Q: The target is the glycerol-3-phosphate responsive antiterminator from Eubacterium.

Target sequence: METSKLERLLAGSRVIPSVNSAEGLKCVLTKTSLPCVMLKLGDINTLPKIVRLIHQYGRKAMVHQDSIKGLARDRTSIDFLSKLGADAVITMKPQCVRWIKEEEMLSILGLFLIDTNAMATGIQSINESRPDAGLVMPMTIPGSIYDAILRQIRVPLLAGGLGMEEELVTAALDNGALAAAVTKPALWQTIG

Starting minibinder: MRTSDLSPEERDAASRALAREILRAEDGLPVPDPGPLDDDERRYAEEYIDRASEPGFDRVIRL

Modelled complex:
């Protein structure tokens, strides 16, 4: 059985700490042993130092493209992320998936599950751009929706958004998400 | 209603109200105050609100 690039990045963890503040970053790095961090803070000037800090603690850096000030959804920004050592990139733009993969970073395509049209379009985008994983939001969608998506794609799903309680996070994992992105620090220590 | 017609404060309030409705729909779970939404949660909520006013909207979440 081959271990995928995603499985190697996650290193058995079912929780991805989603960090939007310096305090949260300090908490995840000093109070947990979680193997990776989803970054939702910083700008083009601070991001290289943040990624170096994550690596100094032996962890992987997953950069949320739209949350970094000064980045655009273009090739130059993807090249920048590669050069600063990002391990994965979360993008909402399917065209960026190719560029992320060409730079040998893990590619994650985010999907907002608004309605049945968004779900259908999201499935098509995954199948056409072939990211290493999809990231569905919010994690609280019904299990039947997880089932419908998973039947139609060939990559794992991650889940994020509105994971405010342990039970919501475990439900997403039970519904088939390989891992869940969680913003509440209290849940980082109890689940992951 | 279009979220672009709302002030930043009104967009925040509408987004948090939607998040509470989503959380309330989960059987048997507590309904916490979501607090401040992160960027993805806010963007999801605003897009949902904009789309929910359009013809042919067919939601995938339970409210």
């Amino acid at each position: 059985m081959e271990t995928s690039k995603l499985e190697r990045l996650l290193a058995g963890s079912r929780v991805i700490p989603s960090v939007n503040s310096a305090e949260g970053l300090k908490c995840v790095l000093t109070k947990t042993s979680l193997p990776c961090v989803m970054l939702k803070l910083g700008d083009i000037n601070t991001l290289p130092k943040i990624v170096r800090l994550i690596h100094q603690y032996g962890r992987k850096a997953m950069v949320h493209q739209d949350s970094i000030k000064g980045l655009a959804r273009d090739r130059t920004s993807i090249d920048f992320l590669s050069k600063l050592g990002a391990d994965a990139v979360i993008t909402m733009k399917p065209q960026c998936v190719r560029w992320i993969k060409e730079e040998e970073m893990l590619s994650i395509l985010g999907l907002f599950l608004i309605d049945t049209n968004a779900m259908a379009t999201g499935i098509q985008s995954i199948n056409e751009s072939r990211p290493d994983a999809g990231l569905v939001m919010p994690m609280t969608i019904p299990g039947s929706i997880y089932d419908a998506i998973l039947r139609q794609i060939r990559v794992p799903l991650l889940a994020g958004g509105l994971g405010m309680e342990e039970e919501l996070v475990t439900a997403a994992l039970d519904n088939g998400a390989l891992a869940a992105a969680v913003t509440k620090p209290a849940l980082w220590q109890t689940i992951g | 209603m279009r979220t672009s017609d709302l002030s930043p404060e009104e967009r925040d309030a509408a987004s948090r109200a939607l998040a509470r409705e989503i959380l309330r729909a989960e059987d048997g779970l507590p309904v916490p105050d979501p607090g401040p939404l992160d960027d993805d949660e806010r963007r999801y909520a605003e897009e949902y609100i904009d789309r929910a006013s359009e013809p042919g909207f067919d939601r995938v979440i339970r409210l």

All structures and outcomes here are computed, not measured.

What does the binder substitution D33->A do?

A: D33, in a loop, only grazes target M164. The mutant ranks far lower than the start, with no reliable pose. So slight a contact does not explain the loss.

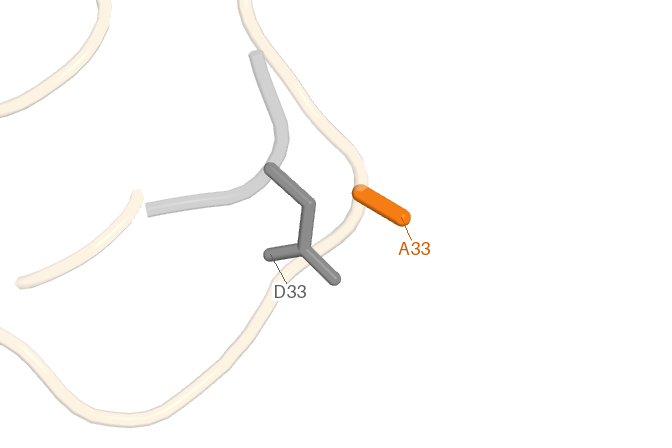
D33->A overlaid on the earlier pose, old side chain gray and new orange, with no target residue (otherwise blue) close enough to draw. Only one of the repeated predictions is pictured each time, with dashes for its possible hydrogen bonds; the text goes by what most predictions agree on, which may be fewer bonds.

Q: And D33->N, at the same spot beside target M164?

A: Computed binding again goes far down, and the binder cannot be placed with confidence. Asparagine keeps aspartate's size, so the charge may matter, perhaps for the loop's shape.

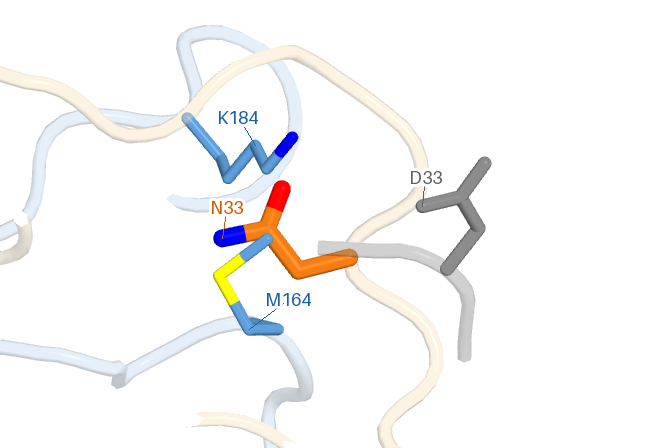
D33->N overlaid on the earlier pose, with target M164 and K184.

Q: What about D58->R?

A: Loop residue D58 rests on target T116, hydrogen-bonding through both side chain and backbone. The mutant ranks about level with the start. Arginine keeps the packing and backbone bond, and binder I61 gains contact with target P138, so the side-chain bond seems dispensable.

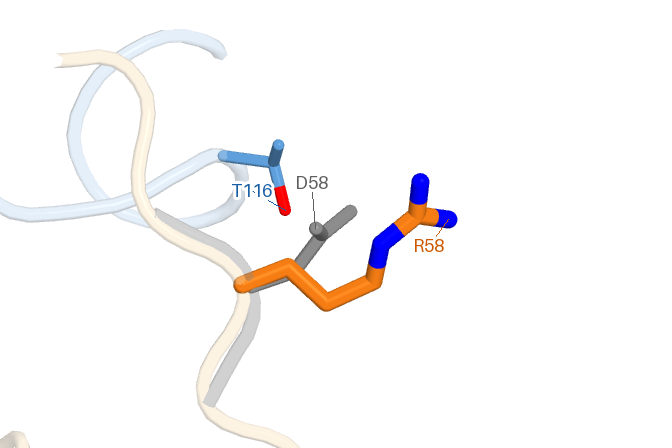
D58->R beside target T116.

Q: How does P32->W fare?

A: P32, in a loop, lies against target M164 and E165. The predicted loss is large, and no dependable pose emerges. Tryptophan may be too bulky, or the loop may need proline's rigidity.

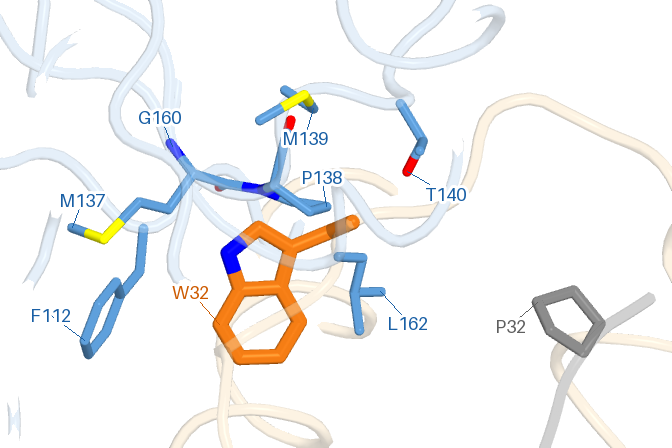
P32->W overlaid on the earlier pose, with target residues including F112, M137, P138 and L162.

Q: What happens with E41->Q?

A: From helix 2, E41 contacts target G161 and L162 and hydrogen-bonds to the L162 backbone. This mutant ranks far lower, and its placement is uncertain. Neutral glutamine probably accepts that bond less well than a carboxylate does.

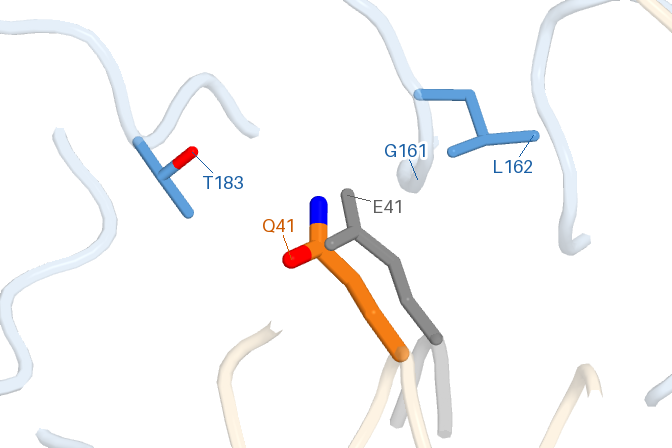
E41->Q overlaid on the earlier pose, with target G161, L162 and T183.

Q: And R59->P?

A: Loop residue R59 just brushes target I114 and D115. Computed binding goes up, making this the best design so far. Proline touches them just as lightly, but binder V60 gains a backbone hydrogen bond with target I114 while leaving T116. Binder D40 also meets target F112, and binder R43 nears the like-charged target R73. Proline may hold the loop in a shape suited to backbone pairing.

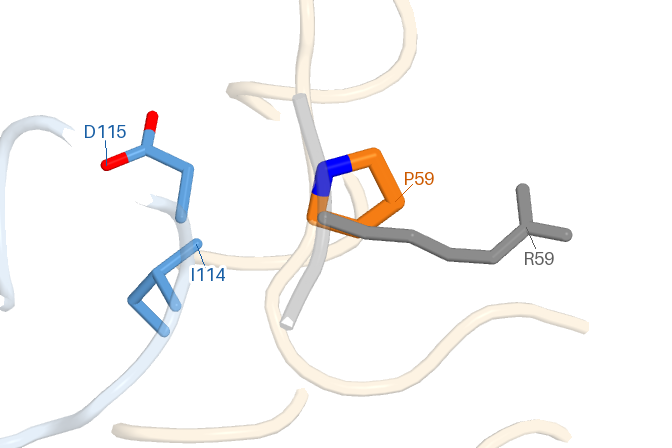
R59->P beside target I114 and D115.

Q: With P59 carried forward, what does L23->K do?

A: L23, in helix 1, sits against target M164. The result is a large predicted loss, although lysine keeps that contact, reaches target L168 and forms a salt bridge with E165. Placing a charge among hydrophobic side chains probably costs more than the bridge returns.

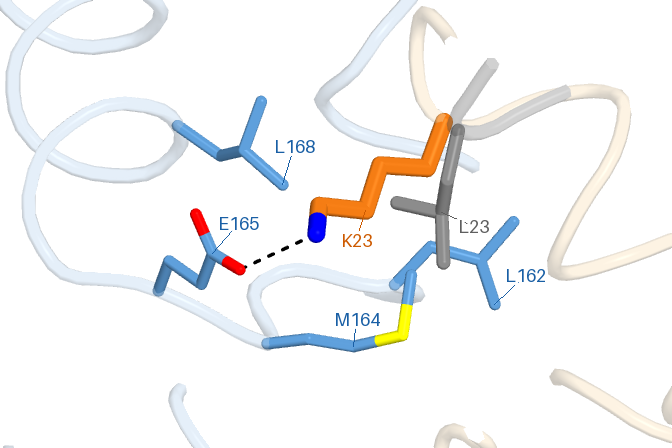
L23->K with target L162, M164, E165 and L168.

Q: What about D27->L?

A: D27, also in helix 1, has no lasting contact with the target. The mutant ranks higher and becomes the best design so far. Leucine lies against target E167 and L168, probably extending the hydrophobic contact while removing a negative charge near an acidic patch.

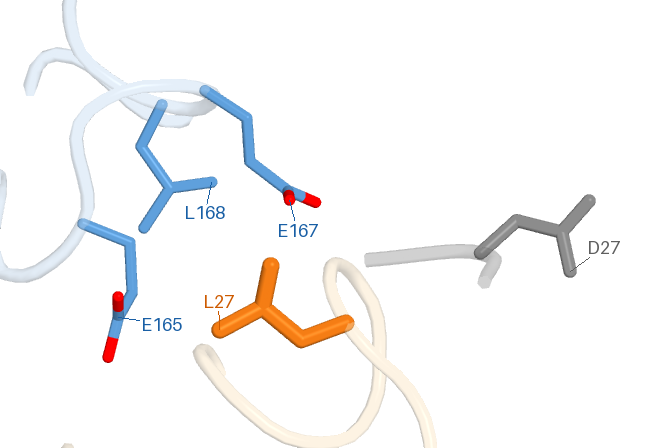
D27->L with target E165, E167 and L168, the old binder overlaid on the new pose.

Q: On top of R59->P + D27->L, how does I22->V do?

A: I22, in helix 1, contacts target L162. Computed binding is essentially unchanged. Valine still reaches L162, which may be enough, although binder Y44 loses its contacts with target L113 and M137.

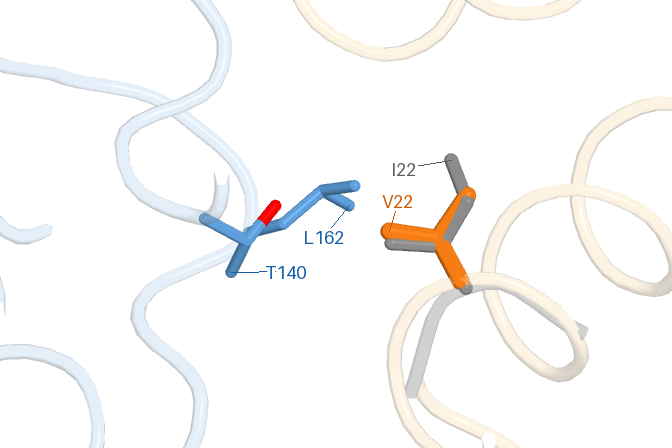
I22->V with target T140 and L162.

Q: And Y44->W?

A: Y44, in helix 2, nestles among target F112, L113, I114, M137 and P138 and hydrogen-bonds to the L113 backbone. The ranking holds steady. Tryptophan keeps that bond and the packing with F112, I114 and P138, suggesting that either aromatic ring fits.

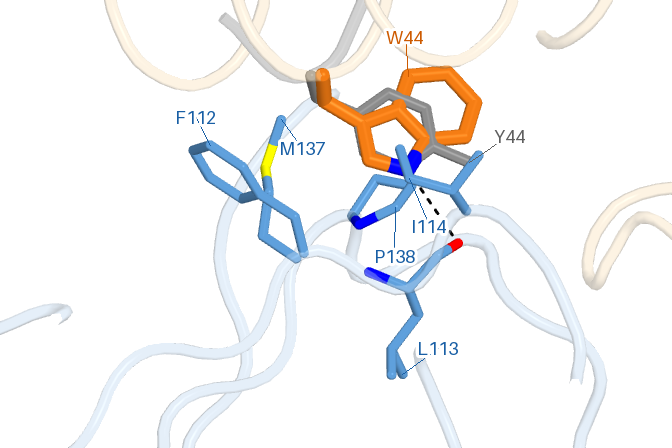
Y44->W among target F112, L113, I114, M137 and P138.

Q: What does D40->R do?

A: D40, in helix 2, forms a salt bridge with target K40, hydrogen-bonds to H64 and touches F112 and M137. Computed binding goes sharply down, leaving no trustworthy pose. Arginine probably crowds this site and repels the target's lysine.

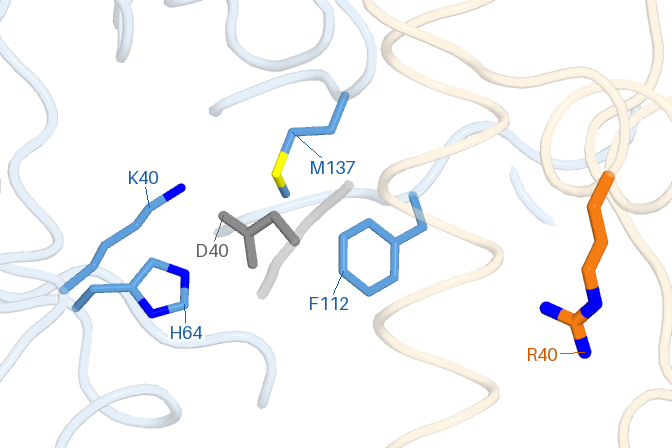
D40->R overlaid on the earlier pose, with target K40, H64, F112 and M137.

Q: How about A19->V?

A: A19, in helix 1, hardly reaches target L162. There is no clear predicted gain or loss. Valine contacts target L162 and M164, but binder E26 loses target T140 and binder Y44 loses target L113, so the changes may cancel.

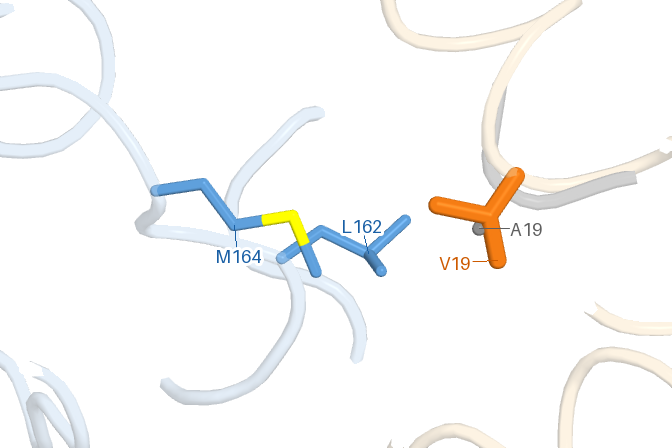
A19->V with target L162 and M164.

Q: And I61->K?

A: Loop residue I61 rests on target P138 and I141. The mutant ranks about the same. Lysine shifts to target P142; binder Y48 gains target I114, while binder Y44 loses target L113 and M137. The position may be exposed enough to tolerate a charge.

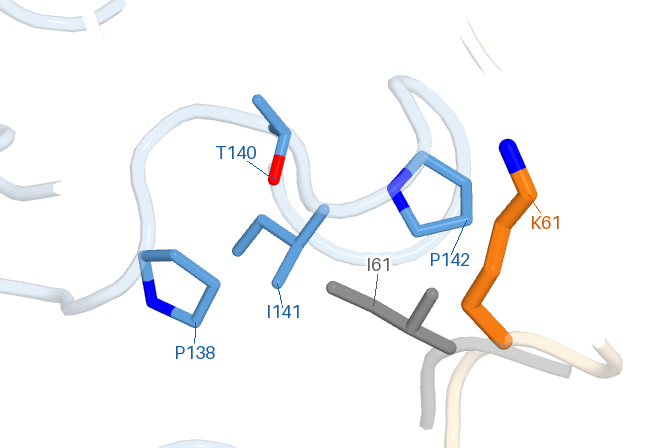
I61->K with target P138, T140, I141 and P142.

Q: What happens with L29->R?

A: In the best design so far, loop residue L29 makes no consistent target contact. The substitution brings a predicted gain and is kept. Arginine forms salt bridges with target E165 and E167, so charge pairing is the likely reason. Binder L23 also picks up target L162, and binder D38 target T183.

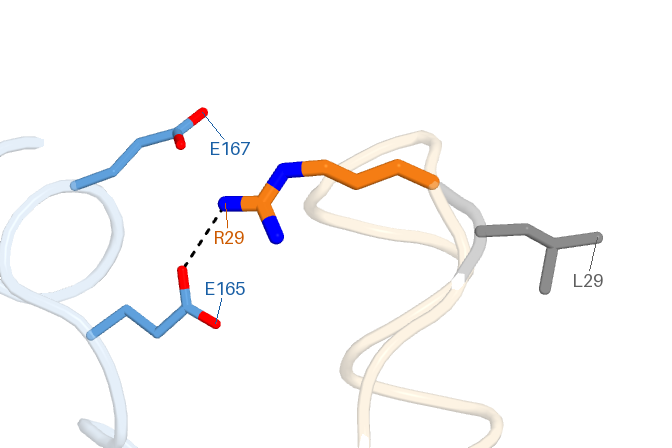
L29->R with target E165 and E167.

Q: With R29 added, what does Y48->W do?

A: Y48, in helix 2, skims target I114. Computed binding stays about level. Tryptophan sits more fully against I114, but extra packing there appears to add little.

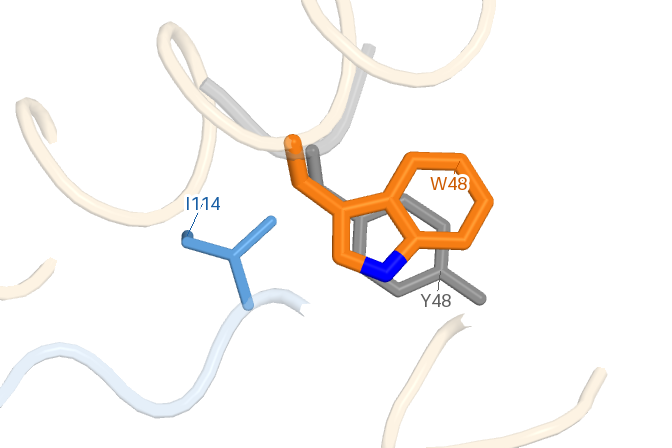
Y48->W beside target I114.

Q: And L23->F?

A: L23 now contacts target L162 and M164. The mutant ranks lower. Phenylalanine keeps both and adds target L168, so lost contacts are not the cause. Its rigid ring may fit less well than leucine, though it avoids lysine's charge.

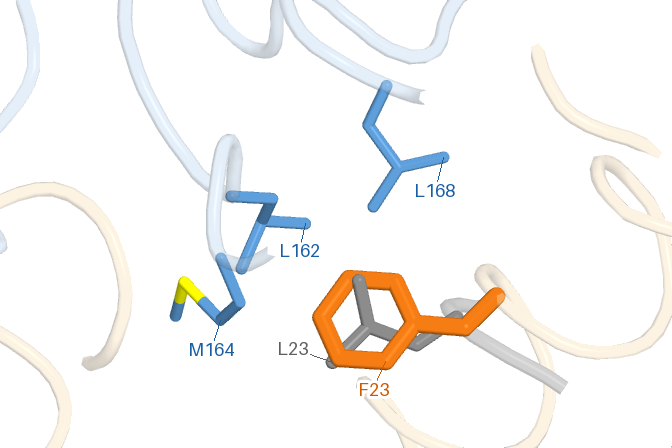
L23->F with target L162, M164 and L168.

Q: How does R43->L fare?

A: R43, in helix 2, forms a salt bridge with target D66, touches F112 and lies near R73. The ranking barely moves. Leucine keeps only the F112 contact, so losing the attraction may be offset by losing the repulsion.

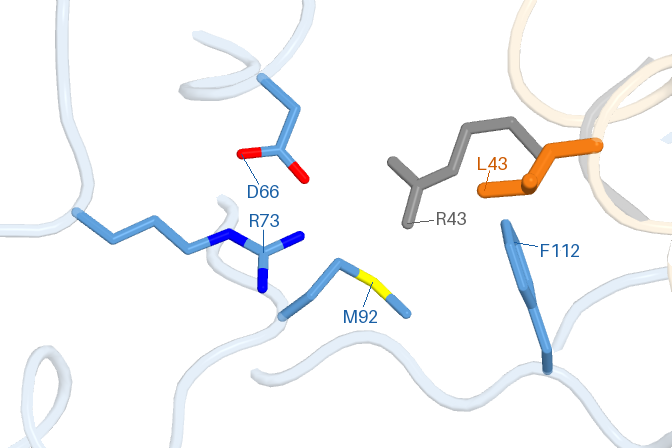
R43->L with target D66, R73, M92 and F112.

Q: What does D58->R do in this background?

A: D58 still rests on target T116, with side-chain and backbone hydrogen bonds. Computed binding is again about unchanged. Arginine retains just the backbone bond, which suggests that the side chain matters little here.

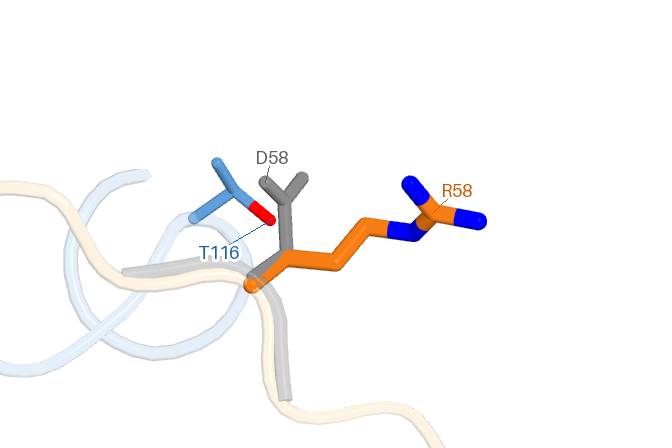
D58->R next to target T116.

Q: Which design is best overall?

A: R59->P + D27->L + L29->R, which ranks far higher than the start and has a confidently predicted interface.

Its sequence: MRTSDLSPEERDAASRALAREILRAELGRPVPDPGPLDDDERRYAEEYIDRASEPGFDPVIRL

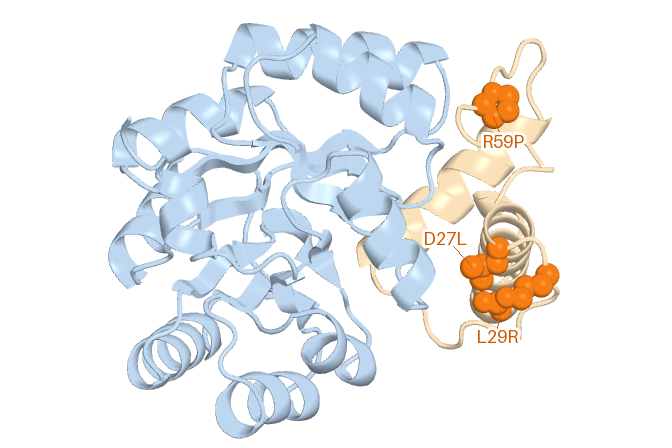
The whole complex, target pale blue and binder pale orange, with the side chains of R59->P + D27->L + L29->R as orange spheres.

Q: What does this target want from a binder?

A: The predictions favor acidic residues in helix 2: D40 facing target K40 and H64, and E41 at the target's L162 backbone. Beside them, either tyrosine or tryptophan at binder position 44 suits the surface formed by target F112, I114 and P138.

On helix 1 they favor medium-sized aliphatic side chains at positions 22, 23 and 27, against target L162, M164 and L168, followed by arginine at 29 for target E165 and E167. Near the binder's C-terminus they favor proline at 59, with its neighbors pairing backbone to backbone with target T116 and I114. Binder positions 19, 43, 48, 58 and 61 tolerate the substitutions tried, without a predicted gain.

They argue against lysine or phenylalanine at binder position 23, tryptophan in place of P32, reversing the charge of D40, and neutralizing E41 or D33, even though D33 scarcely meets the target.